# Shaping a minibinder against a VOC family protein

The target is a VOC family protein from Actinomycetota, possibly a single domain of it: MVSIDHVAIAAIDLDRAAARLLDEVGLASVPGGRHPRWGTANRIVPLGDTYLELITVEDEMAATASVFGSAVVRAVSDGDRWLTWAVRDDRIDATAARLGLTVEAGERARPDGRVLRWRNAGTDDPGRAPELPFFIEWDGPESIHPGRTRIDHPSGARGIAWLELDGDPAVLDRWTDGAELPVRFSQGSGGIRAVVLRTPNGELVVR

The starting binder has 69 residues: MASREDAAAELLAGLSRRRPGSALVVEAAPLDPNRVLVTITNRDRPEPRRYTYVYDLDDDYLKLVERRD

Backbone model:
């Protein structure tokens, strides 16, 4: 079974992206870490079982040497934008076999020196459409999950209610093997159009 | 953890660590034994914007209890 794990924003500058989210949307963020293999660094907007990720290129040479890092470089070419999203998958080897994907190990260091580890599939598939998620399976207890960092947001945001996607629902259905995901489709140029957050006062749309 | 102010500052301080003159400056000061006053200044604007929040420190939880202008 799969569920939304996180949604990533590719950003030219993490501090400026963090400032925009705080100023315009009332979302705080905390330092994440570095991902040396992708040449990236991130900040985390914790939302409980899910999170938003602000991700930027820190080491362009390393980034251009990897599929995922290259995607971040290309995504920020003319401004910040939604990059991709991930679904948490407790059967990632079976999913990868079904789709012909490679399962790769990932890791990043936290500011406190602890290392987060996971396995992911689909990040290295250059044919994966922007609206399709990659798959992730975390290594360790749920308490280490980036969304579980405990901080209140000024907006009151507590979780991802649903995603607005542009693309073919049937393609997503086949990709996720019929998983029920809180997504809605609209007409557009492809990819993620909005992330809708849950707050005590209703839904908060992040475009 | 030496103090509650230090905990709040470390959790939020990464906003200013990337370079001198960062777009966001996070400052924390004690308000009382259980609360910390956090000021976040957005300097990536022609006129800087300042946000002042009161956080209650409950173990590893930064609970927002008040916004001041």
């Amino acid at each position: 079974m799969v569920s939304i794990d996180h949604v990533a924003i590719a950003a030219i500058d993490l501090d400026r992206a963090a400032a925009r989210l705080l100023d315009e949307v009332g979302l705080a963020s905390v330092p994440g870490g570095r991902h040396p293999r992708w040449g990236t660094a991130n900040r985390i907007v914790p939302l409980g079982d899910t999170y938003l990720e602000l991700i930027t290129v820190e080491d362009e040479m390393a980034a251009t040497a990897s599929v995922f890092g290259s995607a971040v470089v290309r995504a920020v070419s003319d401004g910040d934008r939604w990059l991709t999203w991930a679904v948490r998958d407790d059967r990632i080897d079976a999913t990868a076999a079904r789709l012909g994907l490679t399962v790769e190990a990932g890791e990043r260091a936290r500011p406190d020196g602890r290392v987060l580890r996971w396995r992911n599939a689909g990040t290295d598939d250059p044919g994966r459409a922007p609206e399709l998620p990659f798959f992730i399976e975390w290594d360790g207890p749920e308490s280490i999950h980036p969304g579980r960092t405990r901080i209140d947001h000024p907006s009151g945001a507590r979780g991802i209610a649903w995603l607005e996607l542009d693309g073919d629902p049937a393609v997503l259905d086949r990709w996720t093997d019929g998983a029920e995901l809180p997504v809605r489709f609209s007409q557009g140029s492809g990819g993620i159009r909005a992330v809708v957050l849950r707050t005590p006062n209703g839904e908060l749309v992040v475009r | 953890m030496a103090s509650r102010e230090d905990a709040a500052a470390e959790l939020l301080a990464g906003l200013s660590r990337r370079r001198p003159g960062s777009a966001l400056v996070v400052e924390a000061a004690p308000l009382d034994p259980n609360r910390v006053l956090v000021t976040i200044t957005n300097r990536d604007r022609p006129e800087p914007r300042r946000y002042t929040y009161v956080y209650d420190l409950d173990d590893d939880y930064l609970k927002l209890v008040e916004r001041r202008d």

The site on the target includes a helical stretch from D15 to E24, strand residues V30, P31 and R43, and a loop carrying R150, I151, D152 and P154. All structures and outcomes here are computed from predicted interfaces, not measured.

Each mutant is made from the best design so far, called the template, and replacements always refer to the binder. The first template is the starting design, which has no reliable predicted position on the target.

## 1. L15Y

Does L15Y compromise binding? It doesn't; predicted binding strengthens greatly. With leucine at this position in its first helix, the binder has no settled placement. With tyrosine it docks, resting the new ring against target P31. Aromatic rings pair well with proline, which may help anchor the helix. This mutant becomes the template.

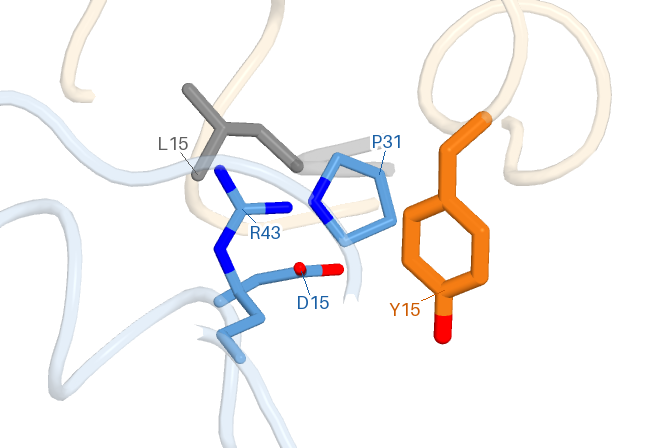
L15Y near target D15, P31 and R43, with the old binder laid onto the new pose, the old side chain gray, the new one orange and target residues blue. Dashes in these pictures mark polar contacts in a single prediction; the discussion ignores those that don't recur across predictions.

## 2. R19Y

What would you expect R19Y to do to binding, if anything? Probably weaken it severely, according to the prediction. In the template, R19 reaches from a binder loop to form a salt bridge with target D15. Tyrosine has no positive charge to offer, which may be why the mutant finds no dependable pose. The template keeps R19.

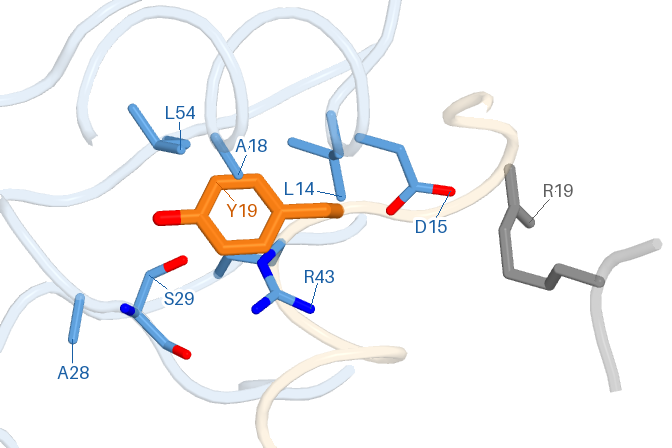
R19Y overlaid on the template's pose, with target residues including D15, A18, S29 and R43.

## 3. N42Y and Y53I

Should N42Y and Y53I go into an affinity-maturation round? No; together they seem to undermine modelled binding badly. N42, on the binder's second strand, lies against target A19 and hydrogen-bonds to D23. Binder Y53, on the third strand, rests on target P154. The mutant no longer docks convincingly. Crowding at 42 or the missing ring at 53 could be responsible, and neither replacement is kept.

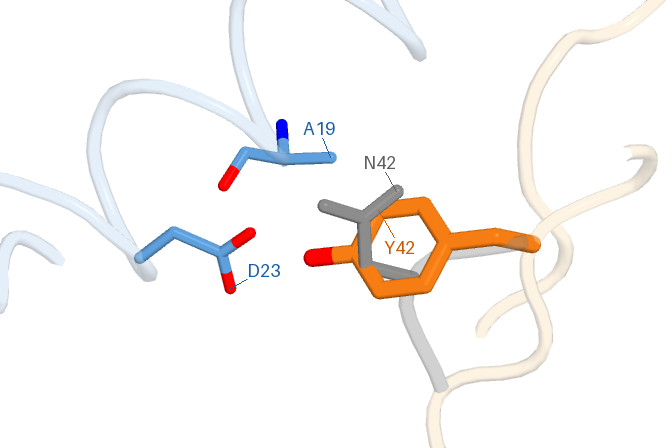
N42Y overlaid on the template's pose, beside target A19 and D23.

## 4. L12I and R45S

If we make L12I and R45S, do we lose affinity? No, predicted affinity stays about level. Binder helix position 12 only grazes target I151 with either side chain, while serine at loop position 45 gives up a salt bridge to target D23.

The binder also shifts. Its Y15 leaves target P31 for A18, L22 and the backbone of S29, and its S22 and A23 let go of target D15 and R16. The new contacts may offset the losses. The template is unchanged.

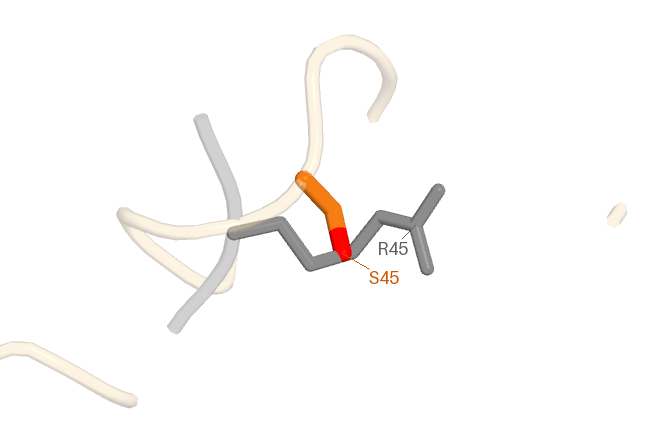
R45S, with the old binder laid onto the new pose.

## 5. K63R

True or false: K63R would cost the binder some of its binding? True, computed binding falls. Lysine and arginine alike only brush target D152 from the binder's fourth strand. Elsewhere, the backbone of binder L12 and A13 gains hydrogen bonds to target R43, while binder L24 loses its contact with target D15. These changes do not clearly explain the decline. K63 stays.

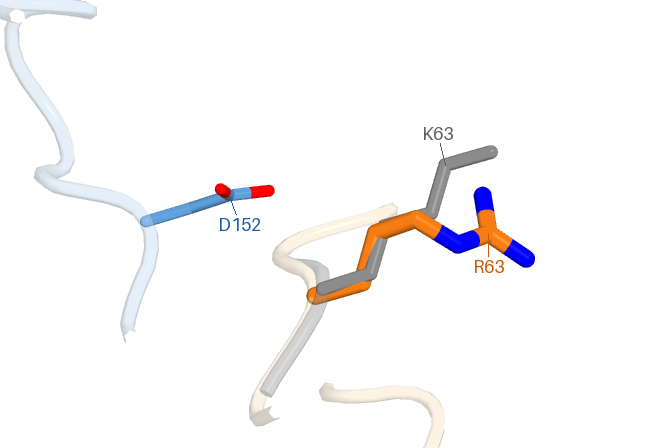
K63R beside target D152.

## 6. R67Y

True or false: relative to the template, R67Y would favor binding? False; predicted binding is essentially unaffected. R67, on the binder's fourth strand, leans on target P154 and hydrogen-bonds to its backbone, whereas tyrosine makes no lasting contact. The binder shifts as in mutant 4, bringing its Y15 to target A18, L22 and S29, which perhaps compensates. The tyrosine is not carried forward.

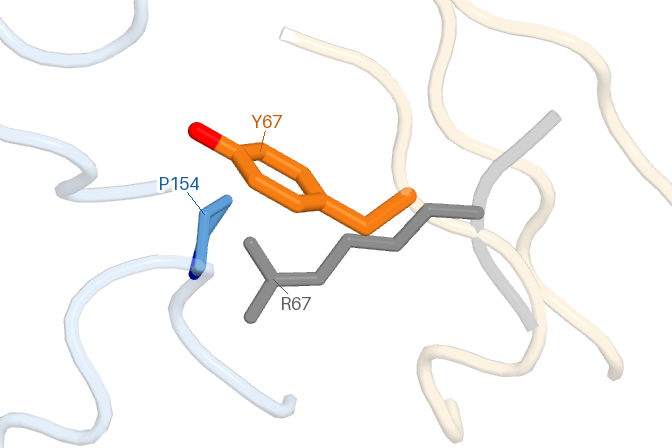
R67Y beside target P154.

## 7. S22W

Can you tell me whether S22W compromises binding? Yes, the prediction is for a heavy loss. Binder S22 sits in a loop and hydrogen-bonds to target D15. Tryptophan removes that hydroxyl and probably needs more room than the target helix allows, and the mutant cannot be placed with confidence. The template retains serine.

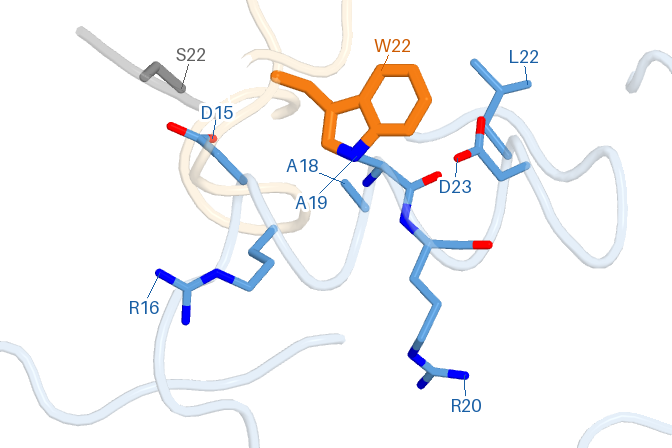
S22W overlaid on the template's pose, with target residues including D15, R16, A18 and A19.

## 8. S3A and K63R

What would you expect from S3A combined with K63R? Probably much weaker binding, as modelled. Binder loop position 3 has no steady hold on the target before or after, and position 63 still just skims target D152. Binder L12 again gains contacts with target R43 and I151. The drop exceeds that of K63R alone, suggesting that S3A adds harm here, though the contacts do not show how. Both are set aside.

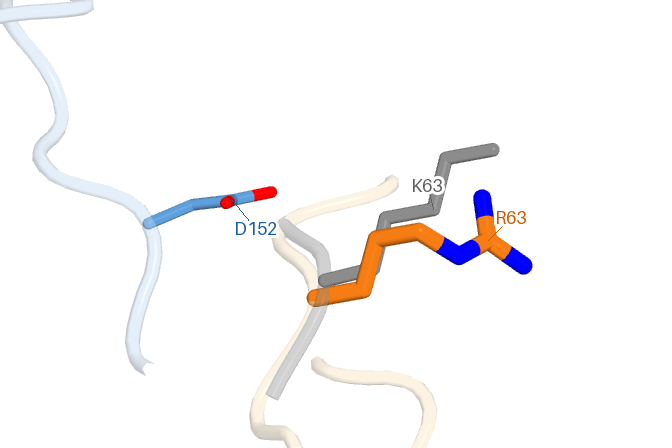
K63R in the double mutant, beside target D152.

## 9. Y61R

Does Y61R belong in an affinity-maturation round? No; it sharply undermines predicted binding. Y61, on the binder's fourth strand, lies across target R150 and D152 and hydrogen-bonds to the latter. With arginine, no credible pose emerges. Arginine might seem a good partner for D152, but it lacks the ring and may be repelled by target R150. Y61 remains.

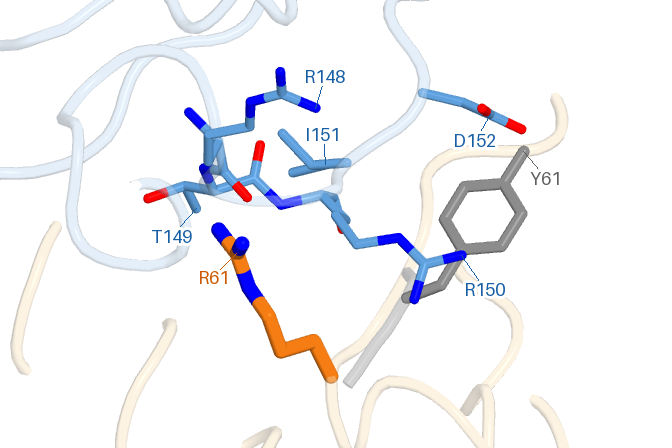
Y61R overlaid on the template's pose, with target residues R148 through D152.

## 10. L24E

If we make L24E, do we lose affinity? Yes, expected affinity falls steeply. L24, on the binder's first strand, nestles against target D15 and A19. Glutamate would put a negative charge beside an aspartate and a nonpolar methyl group, a plausible reason why the mutant has no reliable placement. The template keeps leucine.

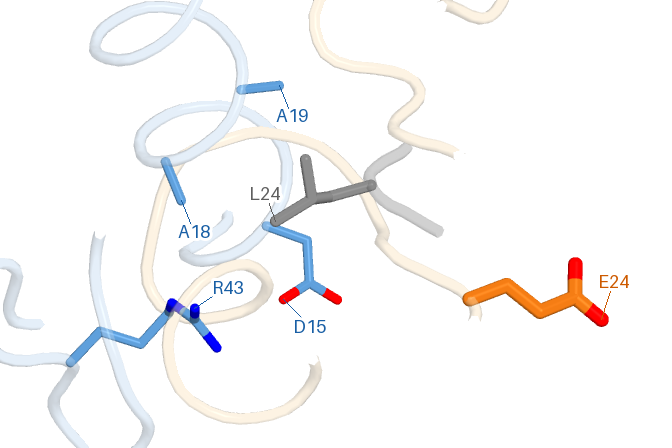
L24E overlaid on the template's pose, near target D15, A18, A19 and R43.

## 11. R67V

True or false: R67V would cost the binder some of its binding? False; it gains binding in the prediction. Valine gives up the arginine's contacts with target P154 and forms no steady ones of its own. The binder shifts, moving its Y15 from target P31 to A18, L22 and S29, while its S22 and A23 release target D15 and R16.

Tyrosine at 67 produces the same exchange without a gain, so the contacts alone do not explain this one. Valine's good fit to strands may contribute. This mutant, carrying L15Y and R67V, becomes the template.

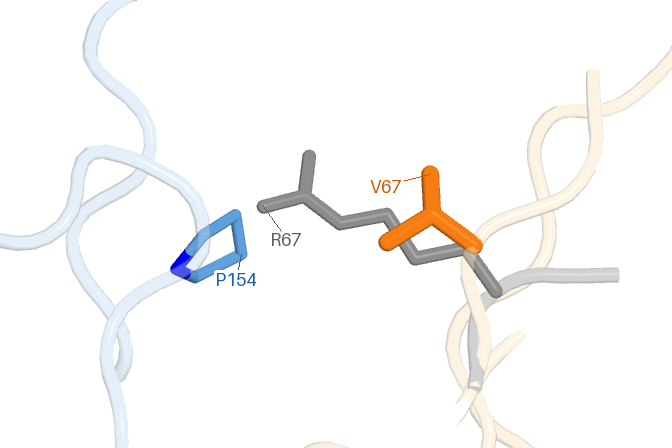
R67V beside target P154.

## 12. A23Y

True or false: relative to the new template, A23Y would favor binding? False; computed binding hardly changes. Binder loop residue A23 has no stable contact in this template. Tyrosine lies against target D15 and R16, and its backbone hydrogen-bonds to D15. As the pose moves, binder D44 gains salt bridges to target R16 and R20, but binder Y15 loses target A18, L22 and S29. The trade appears even, and A23 stays.

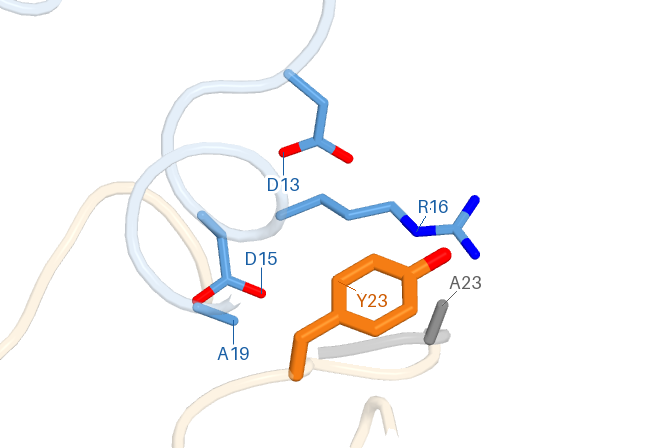
A23Y near target D13, D15, R16 and A19, with the old binder laid onto the new pose.

## 13. D60Q

Does D60Q compromise binding? No, predicted binding is intact, at about the same level. Aspartate and glutamine both make only glancing contact with target R150 from the binder's fourth strand, so the charge here probably contributes little. The template stands.

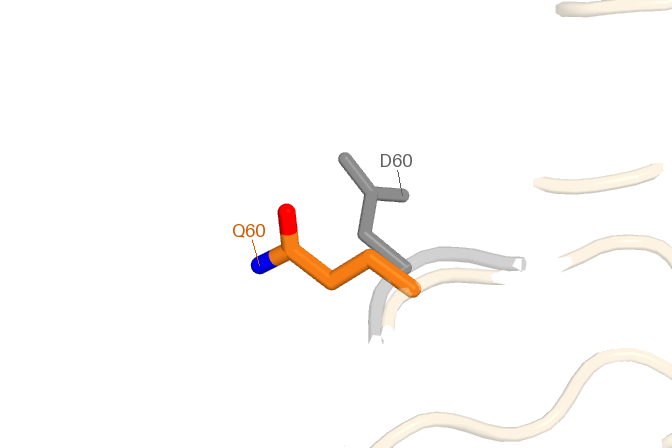
Close-up of D60Q on the binder.

## 14. Y15G and Y51R

What would you expect Y15G and Y51R together to do to binding? Probably very little, the prediction says. Glycine gives up the tyrosine's contacts with target A18, L22 and S29, but its backbone hydrogen-bonds to target D15. On the binder's third strand, Y51 rests on target L22 and P154, whereas arginine merely grazes D23.

Binder L11 settles against target V30 and P31, while binder R45 loses its salt bridge to target D23. Rearranged contacts may make up for the missing rings, so Y15 is not indispensable in every setting. Neither replacement is adopted.

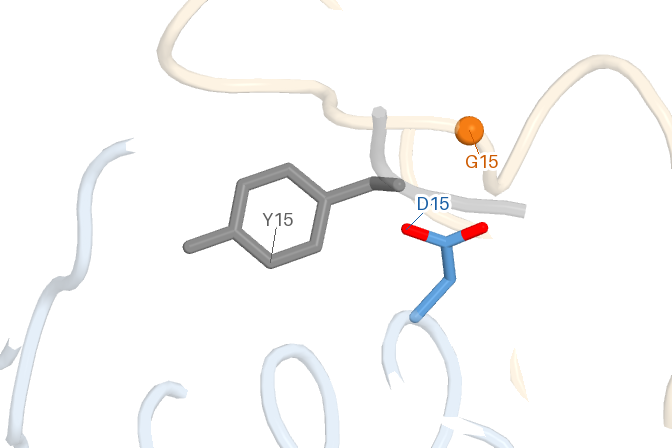
Y15G beside target D15, with the old binder laid onto the new pose.

## 15. Y51H and L62N

Should Y51H and L62N go into an affinity-maturation round? No; the pair seems to weaken modelled binding greatly. Histidine at 51 loses target L22 and P154 and only brushes D23. Asparagine at 62, on the fourth strand, keeps leucine's backbone hydrogen bonds to target R150 and D152 and still lies against I151. Binder R49 and Y53 lose hydrogen bonds to the target backbone.

A polar amide probably suits the hydrophobic I151 poorly, but neither replacement is tested alone, so the blame cannot be assigned. The template is unchanged.

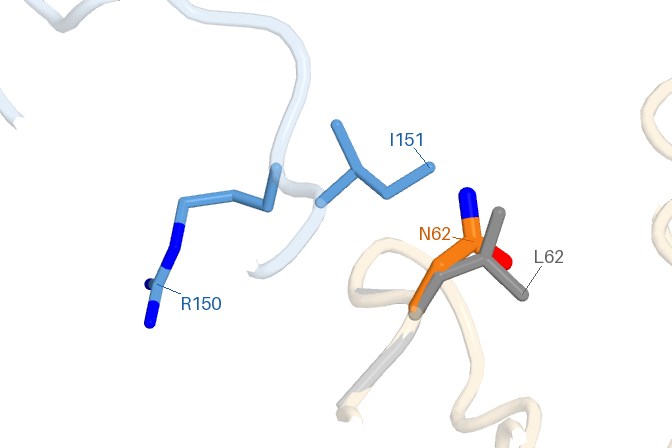
L62N beside target R150 and I151.

## 16. L11R and V67R

If we make L11R and V67R, do we lose affinity? No, we are predicted to gain it. L11, in the binder's first helix, lightly touches target S29, V30 and P31, while arginine has no steady partner. Position 67 makes no lasting contact before or after. The pose shifts, and binder Y15 leaves target A18, L22 and S29 to return to P31, hydrogen-bonding to target D15 and R43.

Because V67R restores the original residue, only L11R separates this design from mutant 1. That points to a benefit from R11, presumably an indirect one. Both replacements are kept.

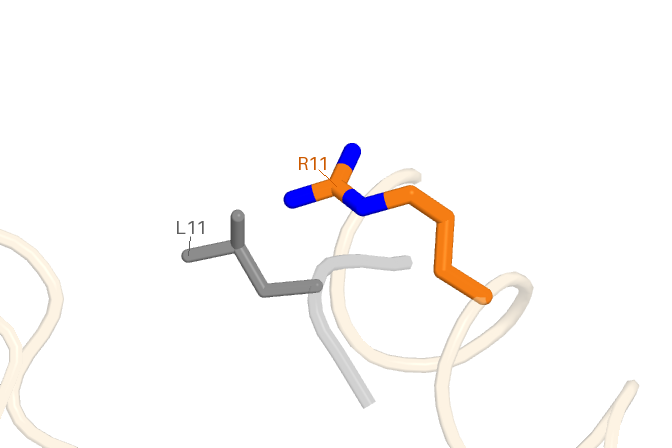
L11R, with the old binder laid onto the new pose.

## What the target wants

The best design overall is mutant 16, which differs from the start by L11R and L15Y and has a confident, far better predicted interface: MASREDAAAERLAGYSRRRPGSALVVEAAPLDPNRVLVTITNRDRPEPRRYTYVYDLDDDYLKLVERRD

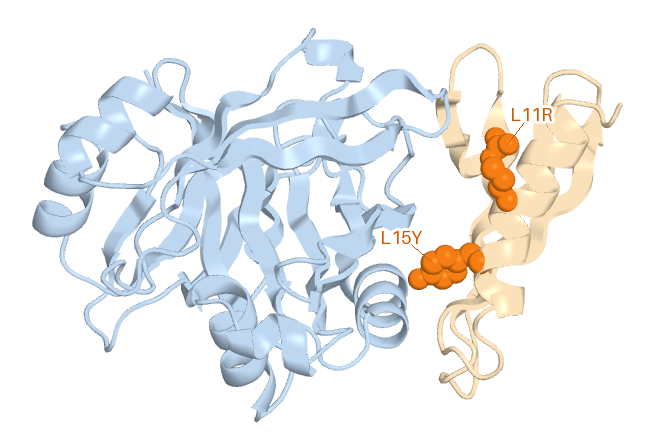
The final complex, with the target pale blue, the binder pale orange and the L11R and L15Y side chains as orange spheres.

Around target D15, the predictions favor hydrogen-bond donors and positive charge: binder Y15, whose ring also covers target P31, a cationic R19 and a small, polar S22. Along the target helix, they favor hydrophobic binder residues L24 and I40 against A19 and L22, respectively. Target D23 takes hydrogen bonds from binder N42 and Y51. Binder R45 bridges to target D23 and E24, and binder D44 to target R16, though the R45 contact appears replaceable.

At the target loop from R150 to P154, the predictions favor backbone hydrogen bonds from binder L62 and L64, flanked by the aromatic rings of Y51, Y53 and Y61.

In the binder, they disfavor tyrosine at 19, tryptophan at 22, glutamate at 24 and arginine at 61 or 63, along with the pairs N42Y with Y53I, Y51H with L62N, and S3A with K63R. Positions 23, 60 and 67 appear more forgiving. Even a residue with little direct contact can move the modelled pose, so each replacement is best judged across the whole interface.